# Side-chain choices for a nanobody against a Campylobacterota nucleotidyltransferase

This site on a nucleotidyltransferase from Campylobacterota poses a problem of mixed chemistry. A helix presents phenylalanines and aliphatic side chains interspersed with lysines, while nearby strands offer both nonpolar surface and polar backbone. A binder has to cover the greasy parts without stripping water from polar groups that it cannot satisfy.

Target sequence: MINSNEIILKLKELRPIYEKEGMKLIGIFGSFAKNSATENSDIDILYELDTKKFYERNEGFKSFLRIKEIKEELKNIFKRDIDLCAKSGLSNTGEKYILGNTIYV

Starting nanobody (VHH): DVQLVESGGGLVQAGGSLRLSCAASGFTVRSYPMYWGRQAPGKGREWVSGIESKTDKTYYADSVKGRFTISRDNAKNTLYLQMNNLKPEDTALYYCARVVDIYSLREYWGQGTQVTVSS

Predicted starting complex, target first:
Amino acid sequence: MINSNEIILKLKELRPIYEKEGMKLIGIFGSFAKNSATENSDIDILYELDTKKFYERNEGFKSFLRIKEIKEELKNIFKRDIDLCAKSGLSNTGEKYILGNTIYV
Amino acid sequence: DVQLVESGGGLVQAGGSLRLSCAASGFTVRSYPMYWGRQAPGKGREWVSGIESKTDKTYYADSVKGRFTISRDNAKNTLYLQMNNLKPEDTALYYCARVVDIYSLREYWGQGTQVTVSS
Repeated sequence: MINSNEIILKLKELRPIYEKEGMKLIGIFGSFAKNSATENSDIDILYELDTKKFYERNEGFKSFLRIKEIKEELKNIFKRDIDLCAKSGLSNTGEKYILGNTIYV
Repeated sequence: DVQLVESGGGLVQAGGSLRLSCAASGFTVRSYPMYWGRQAPGKGREWVSGIESKTDKTYYADSVKGRFTISRDNAKNTLYLQMNNLKPEDTALYYCARVVDIYSLREYWGQGTQVTVSS
């Protein structure tokens, strides 16, 4: 079973690719970060968008589509389900909690 | 309550045409990005065609570009997919979707309408 160190190494390899299009991979959280993952655990990945790089203004569907595609790309790379969580989509309380439990890329 | 009800599917010979409809309730179709997706037996879901909320800019997957046309009728609160020159590989359950939130990837889906293309 893949471990958190192998996940982080792969994410570091992928980081410049996604960052070039405006998706910053921040780290992992959840069961893999807590060393409690099982064979069926999702990989919980924290990310943030640079909106200037990522999309033209006013494009809601295009943004949604590309993020879904990236999720599928990562699922195929890691051979397990991926949960993408945007930092900007968190509440103030949720952000503090998740960042305190994140293994950074 | 948000509802999306697809219709217009059926059995059609290769080269034929179908027009799918997605009747929406609980929201105005112009106000949200919307799209058609499909799922063939034993395969994952894939997007087919989408339309932006404000600009009405349209997008097509490469596999359907030039054959399919997405549109909406604001007076009827309905999304359409005109499918021309259908191929057996277009056989799938077709569903319409409304984007809720790009960050959480939340969306509403209809139950779908079956399209079967015979050779």

All structures and outcomes here are computed, with effects judged from interface scores rather than measured at the bench. Residues are numbered sequentially along each chain, not by an antibody scheme. Every mutation is in the nanobody, and each mutant is compared with the incumbent, the best design so far, replacing it only by coming out ahead.

## 1. p.Lys57Met

Lys57 in CDR2 only grazes target Glu59. With methionine in its place, predicted affinity is essentially unchanged, and the starting design stays. Met57 has no persistent target contact, which suggests that the lysine's charge contributes little at this fringe. Elsewhere, binder Tyr103 gains a backbone hydrogen bond to target Tyr47, with no net benefit.

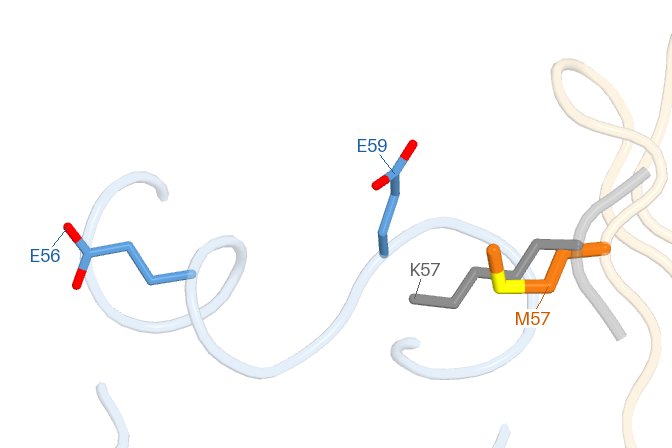
p.Lys57Met near target Glu56 and Glu59, with the old side chain gray, the new one orange and target residues blue. Throughout, dashed lines are the polar contacts of just the one model drawn; a bond that most other predictions lack is treated as absent in the text.

## 2. p.Ser104Asn

Ser104 in CDR3 has no lasting contact with the target. The asparagine mutant comes out ahead in the prediction and becomes the incumbent. Asn104 hydrogen-bonds to the backbone of target Ala86, probably because its amide spans a gap too wide for serine. Other contacts shift too: binder Tyr103 engages target Tyr47 and Ile67, and binder Glu52 no longer lies near the like charge of target Glu59.

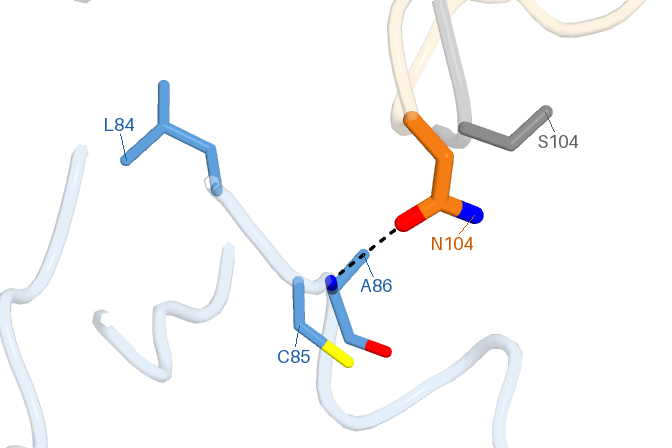
p.Ser104Asn beside target Leu84, Cys85 and Ala86.

## 3. p.Leu105Ile

Leu105 in CDR3 lies against Phe64, Ile67, Lys68 and Lys71 of the target helix. Swapping it for its isomer brings a predicted loss. Ile105 meets the same four residues, so the contacts alone give no explanation. Branching closer to the backbone may fit this surface less snugly.

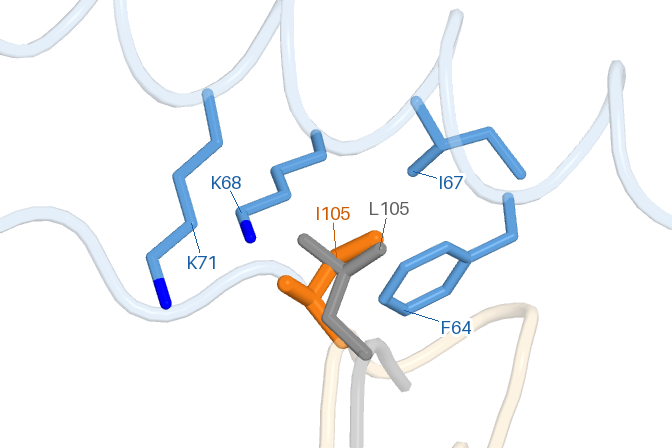
p.Leu105Ile with target Phe64, Ile67, Lys68 and Lys71.

## 4. p.Tyr59Lys

The ring of Tyr59 in CDR2 rests on target Phe61 and Lys62. With lysine here, predicted affinity falls. Lys59 retains only the contact with target Lys62, so the likely cost is lost aromatic packing, perhaps compounded by bringing two positive side chains together.

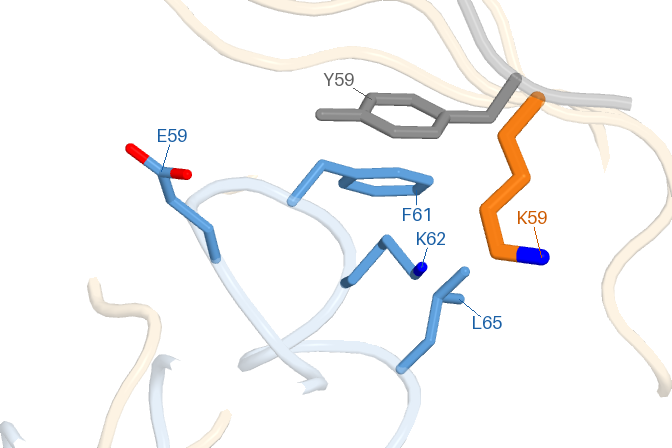
p.Tyr59Lys with target Glu59, Phe61, Lys62 and Leu65.

## 5. p.Tyr103Leu

Tyr103 in CDR3 touches target Leu49, Tyr55 and Ile67, hydrogen-bonds to that Tyr55, and makes a backbone hydrogen bond to target Tyr47. Leucine is superior by the score and is carried forward alongside Asn104. It preserves the backbone bond and settles against target Leu49 and Ala86. A smaller, nonaromatic side chain seems to sit more comfortably by the strands, enough to outweigh a lost hydrogen bond.

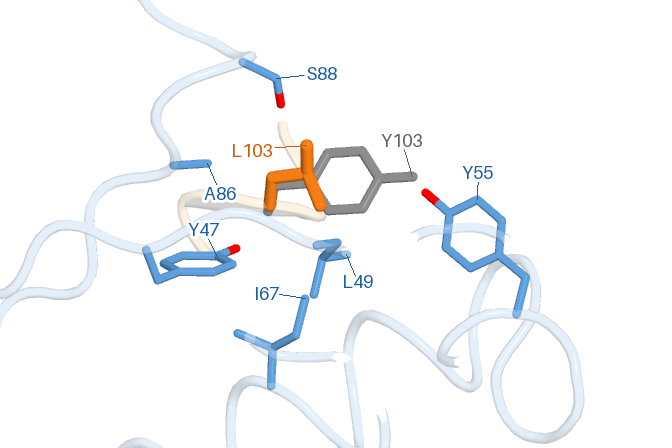
p.Tyr103Leu among target Tyr47, Leu49, Tyr55, Ile67, Ala86 and Ser88.

## 6. p.Leu103Phe

Leu103, now against target Leu49 and Ala86, is exchanged for a ring without a hydroxyl. This mutant comes out behind in the prediction. Phe103 keeps the backbone bond and target Leu49, but leaves Ala86 for Tyr55 and Ile67, much as tyrosine does. That points to the ring itself as the drawback.

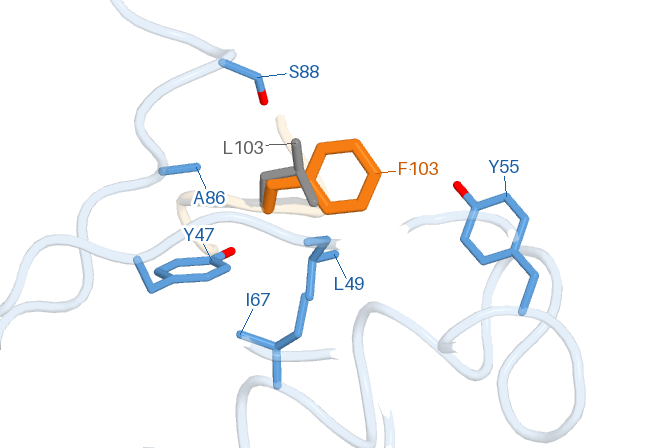
p.Leu103Phe among target Tyr47, Leu49, Tyr55, Ile67, Ala86 and Ser88.

## 7. p.Tyr35Phe

Tyr35 in CDR1 meets target Phe61 and Phe64 and hydrogen-bonds to target Lys68. Without its hydroxyl, predicted affinity is lower. Phe35 still contacts both rings but cannot bond to the lysine, which is the simplest explanation. Binder Glu52 also gains a backbone bond to target Lys62 while approaching the like charge of target Glu59.

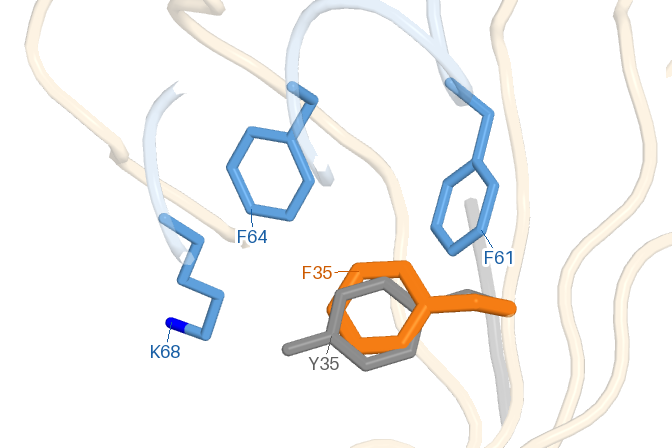
p.Tyr35Phe with target Phe61, Phe64 and Lys68.

## 8. p.Leu105Ser

Serine replaces Leu105, which spans target Phe64, Ile67, Lys68 and Lys71. The result is a large predicted loss. Ser105 hardly reaches any of the four. This patch, including the hydrocarbon stems of its lysines, appears to need a substantial nonpolar partner.

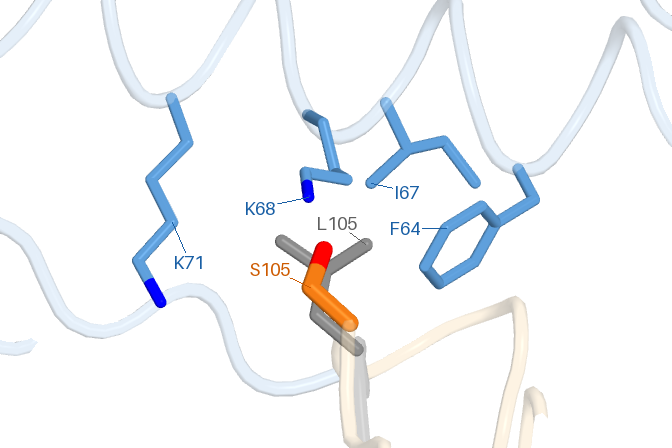
p.Leu105Ser with target Phe64, Ile67, Lys68 and Lys71.

## 9. p.Val99Phe

Val99 in CDR3 sits against target Phe61 and Phe64. When it too becomes phenylalanine, predicted affinity falls sharply. Phe99 touches both rings, but the salt bridge between binder Glu107 and target Lys68 disappears. The added bulk probably crowds the interface and disturbs its neighbors.

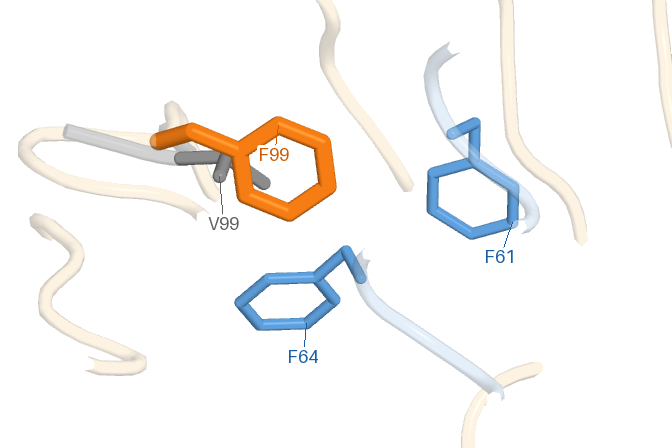
p.Val99Phe beside target Phe61 and Phe64.

## 10. p.Glu107Asp

Glu107 in CDR3 leans on target Phe64 and forms the salt bridge with Lys68. Aspartate, with the same charge and one methylene fewer, is inferior by the score. It keeps the packing but loses the bridge, presumably for lack of reach. A new bond from binder Glu52 to the backbone of target Lys62 does not compensate.

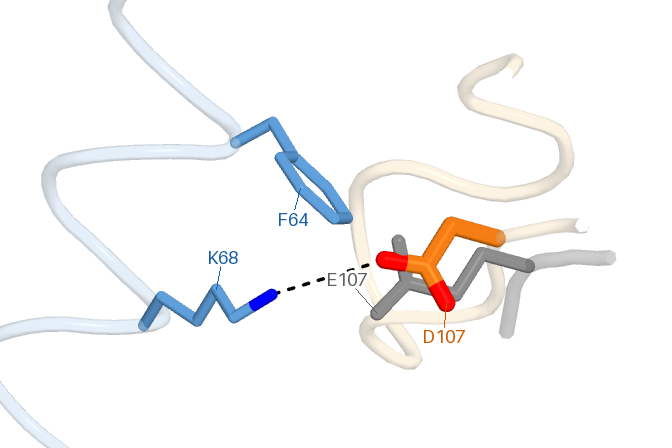
p.Glu107Asp with target Phe64 and Lys68.

## 11. p.Pro33Ile

Pro33 in CDR1 contacts only target Phe61 in the incumbent. Predicted affinity rises with isoleucine, which joins Leu103 and Asn104 in the new incumbent. Ile33 covers both target Gly60 and Phe61, while binder Glu52 stops packing against that pair and binder Val99 leaves Phe61. Glycine leaves room for a close approach, and an aliphatic side chain plausibly fills that space better.

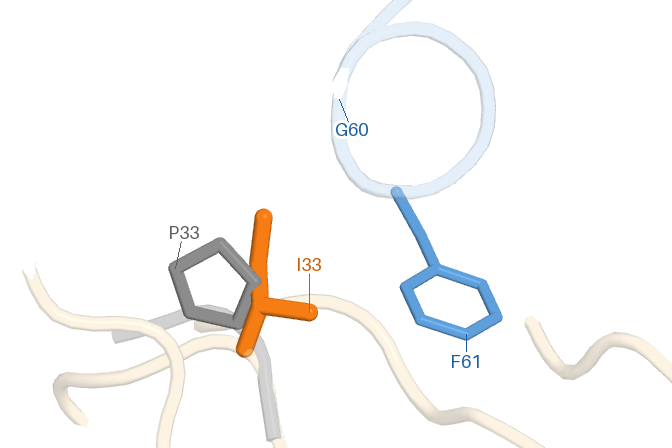
p.Pro33Ile beside target Gly60 and Phe61.

## 12. p.Asn104Trp

Asn104 hydrogen-bonds to the backbone of target Ala86. The tryptophan mutant comes out behind in the prediction. Its indole lies against target Cys85, Ala86 and Leu90, but the bond is gone. Along this strand, a well-placed polar group seems worth more than broader packing.

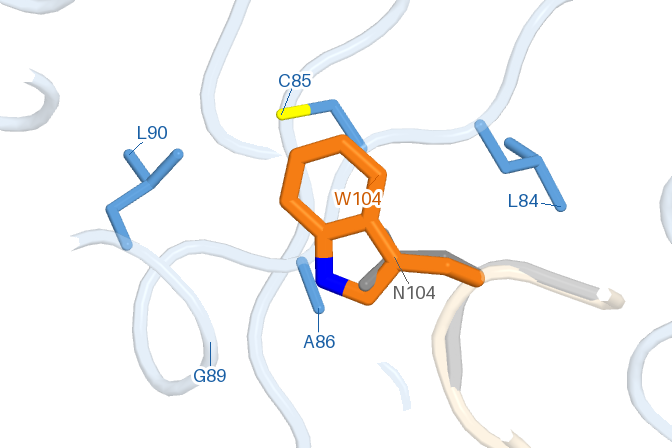
p.Asn104Trp with target Leu84, Cys85, Ala86, Gly89 and Leu90.

## 13. p.Leu103Glu

Glutamate introduces a charge where Leu103 meets target Leu49 and Ala86. The two designs are about level in the prediction, so leucine stays. Glu103 keeps the backbone bond to target Tyr47 and the contact with Leu49, and adds hydrogen bonds to target Tyr55 and Ser88. These may repay the cost of partly burying a carboxylate, so the position need not be hydrophobic.

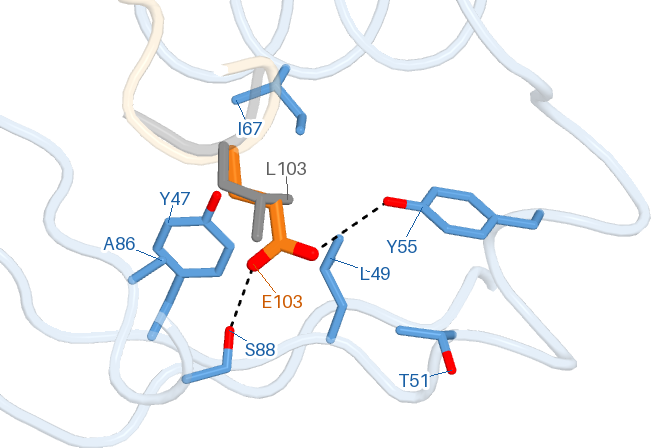
p.Leu103Glu among target Tyr47, Leu49, Thr51, Tyr55, Ile67, Ala86 and Ser88.

## 14. p.Glu107Trp

Tryptophan takes the place of Glu107, the partner of target Phe64 and Lys68. Predicted affinity is far lower. The mutant cannot be placed reliably, so its contacts are unknown. Tryptophan cannot form a salt bridge, however, and its bulk may add a further penalty.

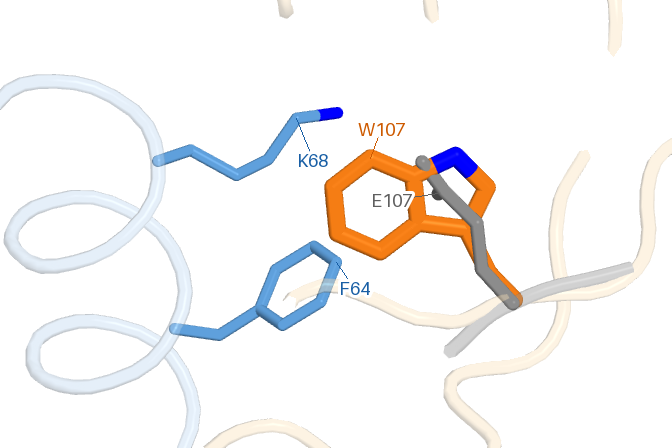
p.Glu107Trp laid onto the incumbent's pose, with target Phe64 and Lys68.

## 15. p.Tyr35Arg

Tyr35, which links target Phe61, Phe64 and Lys68, now becomes arginine. The mutant is inferior by the score. Arg35 still lies against both rings but puts a positive charge near target Lys68, probably trading a hydrogen bond for repulsion.

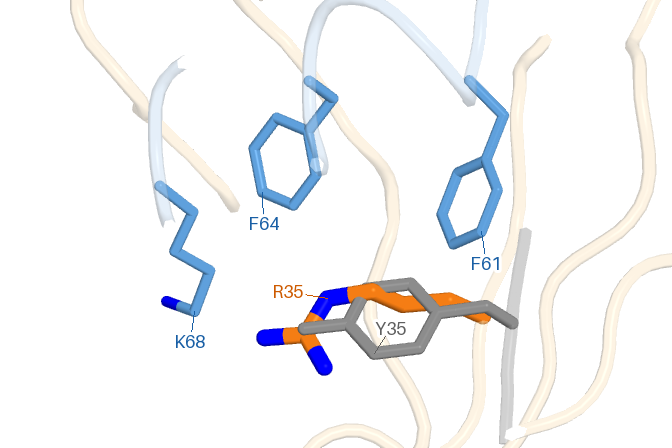
p.Tyr35Arg with target Phe61, Phe64 and Lys68.

## 16. p.Asp101Val

Asp101 in CDR3 merely brushes target Phe64. Valine gives a predicted loss. It makes no consistent target contact, and so small a change at the interface does not account for the result. Aspartate might instead support the loop's shape or complement the lysine-rich helix from a distance.

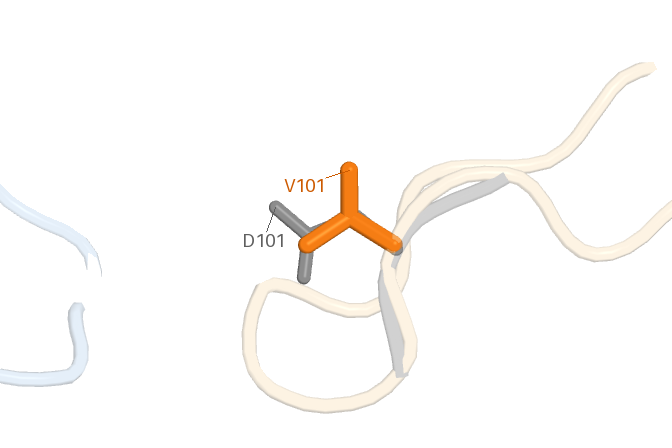
p.Asp101Val, with no target residue near enough to be drawn.

## 17. p.Tyr59Phe

Tyr59, resting on target Phe61 and Lys62, has its hydroxyl removed. Predicted affinity holds about steady, and the incumbent keeps tyrosine. Phe59 preserves both contacts, suggesting that the ring does the work here, whereas binder position 35 also needs its hydroxyl.

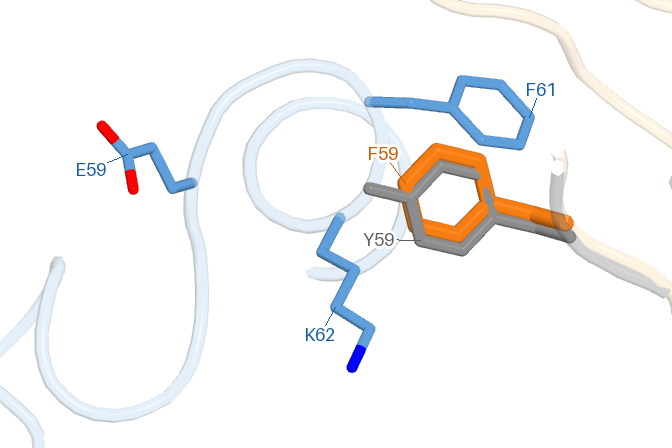
p.Tyr59Phe with target Glu59, Phe61 and Lys62.

## The resulting design and what the site favors

The best design combines p.Pro33Ile/p.Tyr103Leu/p.Ser104Asn. Its predicted affinity is far higher than that of the start, and its interface is modelled with confidence.

Final sequence: DVQLVESGGGLVQAGGSLRLSCAASGFTVRSYIMYWGRQAPGKGREWVSGIESKTDKTYYADSVKGRFTISRDNAKNTLYLQMNNLKPEDTALYYCARVVDILNLREYWGQGTQVTVSS

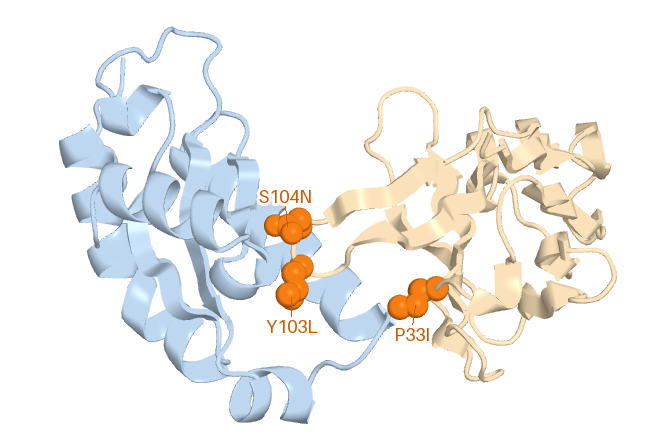
The final complex, with the target pale blue, the binder pale orange and side chains that differ from the start as orange spheres.

The predictions favor a closely fitted nonpolar cover over the target helix. Binder Ile33, Tyr35, framework Trp47 and an aromatic ring at 59 surround target Phe61, while a compact Val99, Ile102 and Leu105 meet target Phe64. Binder Trp47 and Ile102 are never varied, nor is Glu52, which bonds to the backbone of target Phe61, so their preferences remain open.

The favored polar groups are precisely placed: binder Tyr35 and Glu107 both engage target Lys68, and binder Asn104 reaches the backbone of target Ala86. Binder position 103 accepts leucine or glutamate, and aspartate is preferred to valine at 101 despite scant contact.

The predictions argue most strongly against a small polar residue at binder position 105 and bulky rings at 99 or 107. They also disfavor aromatics at 103 and 104, positive charges at 35 and 59, and even conservative swaps that alter the branching at 105, shorten the acid at 107 or remove the hydroxyl at 35.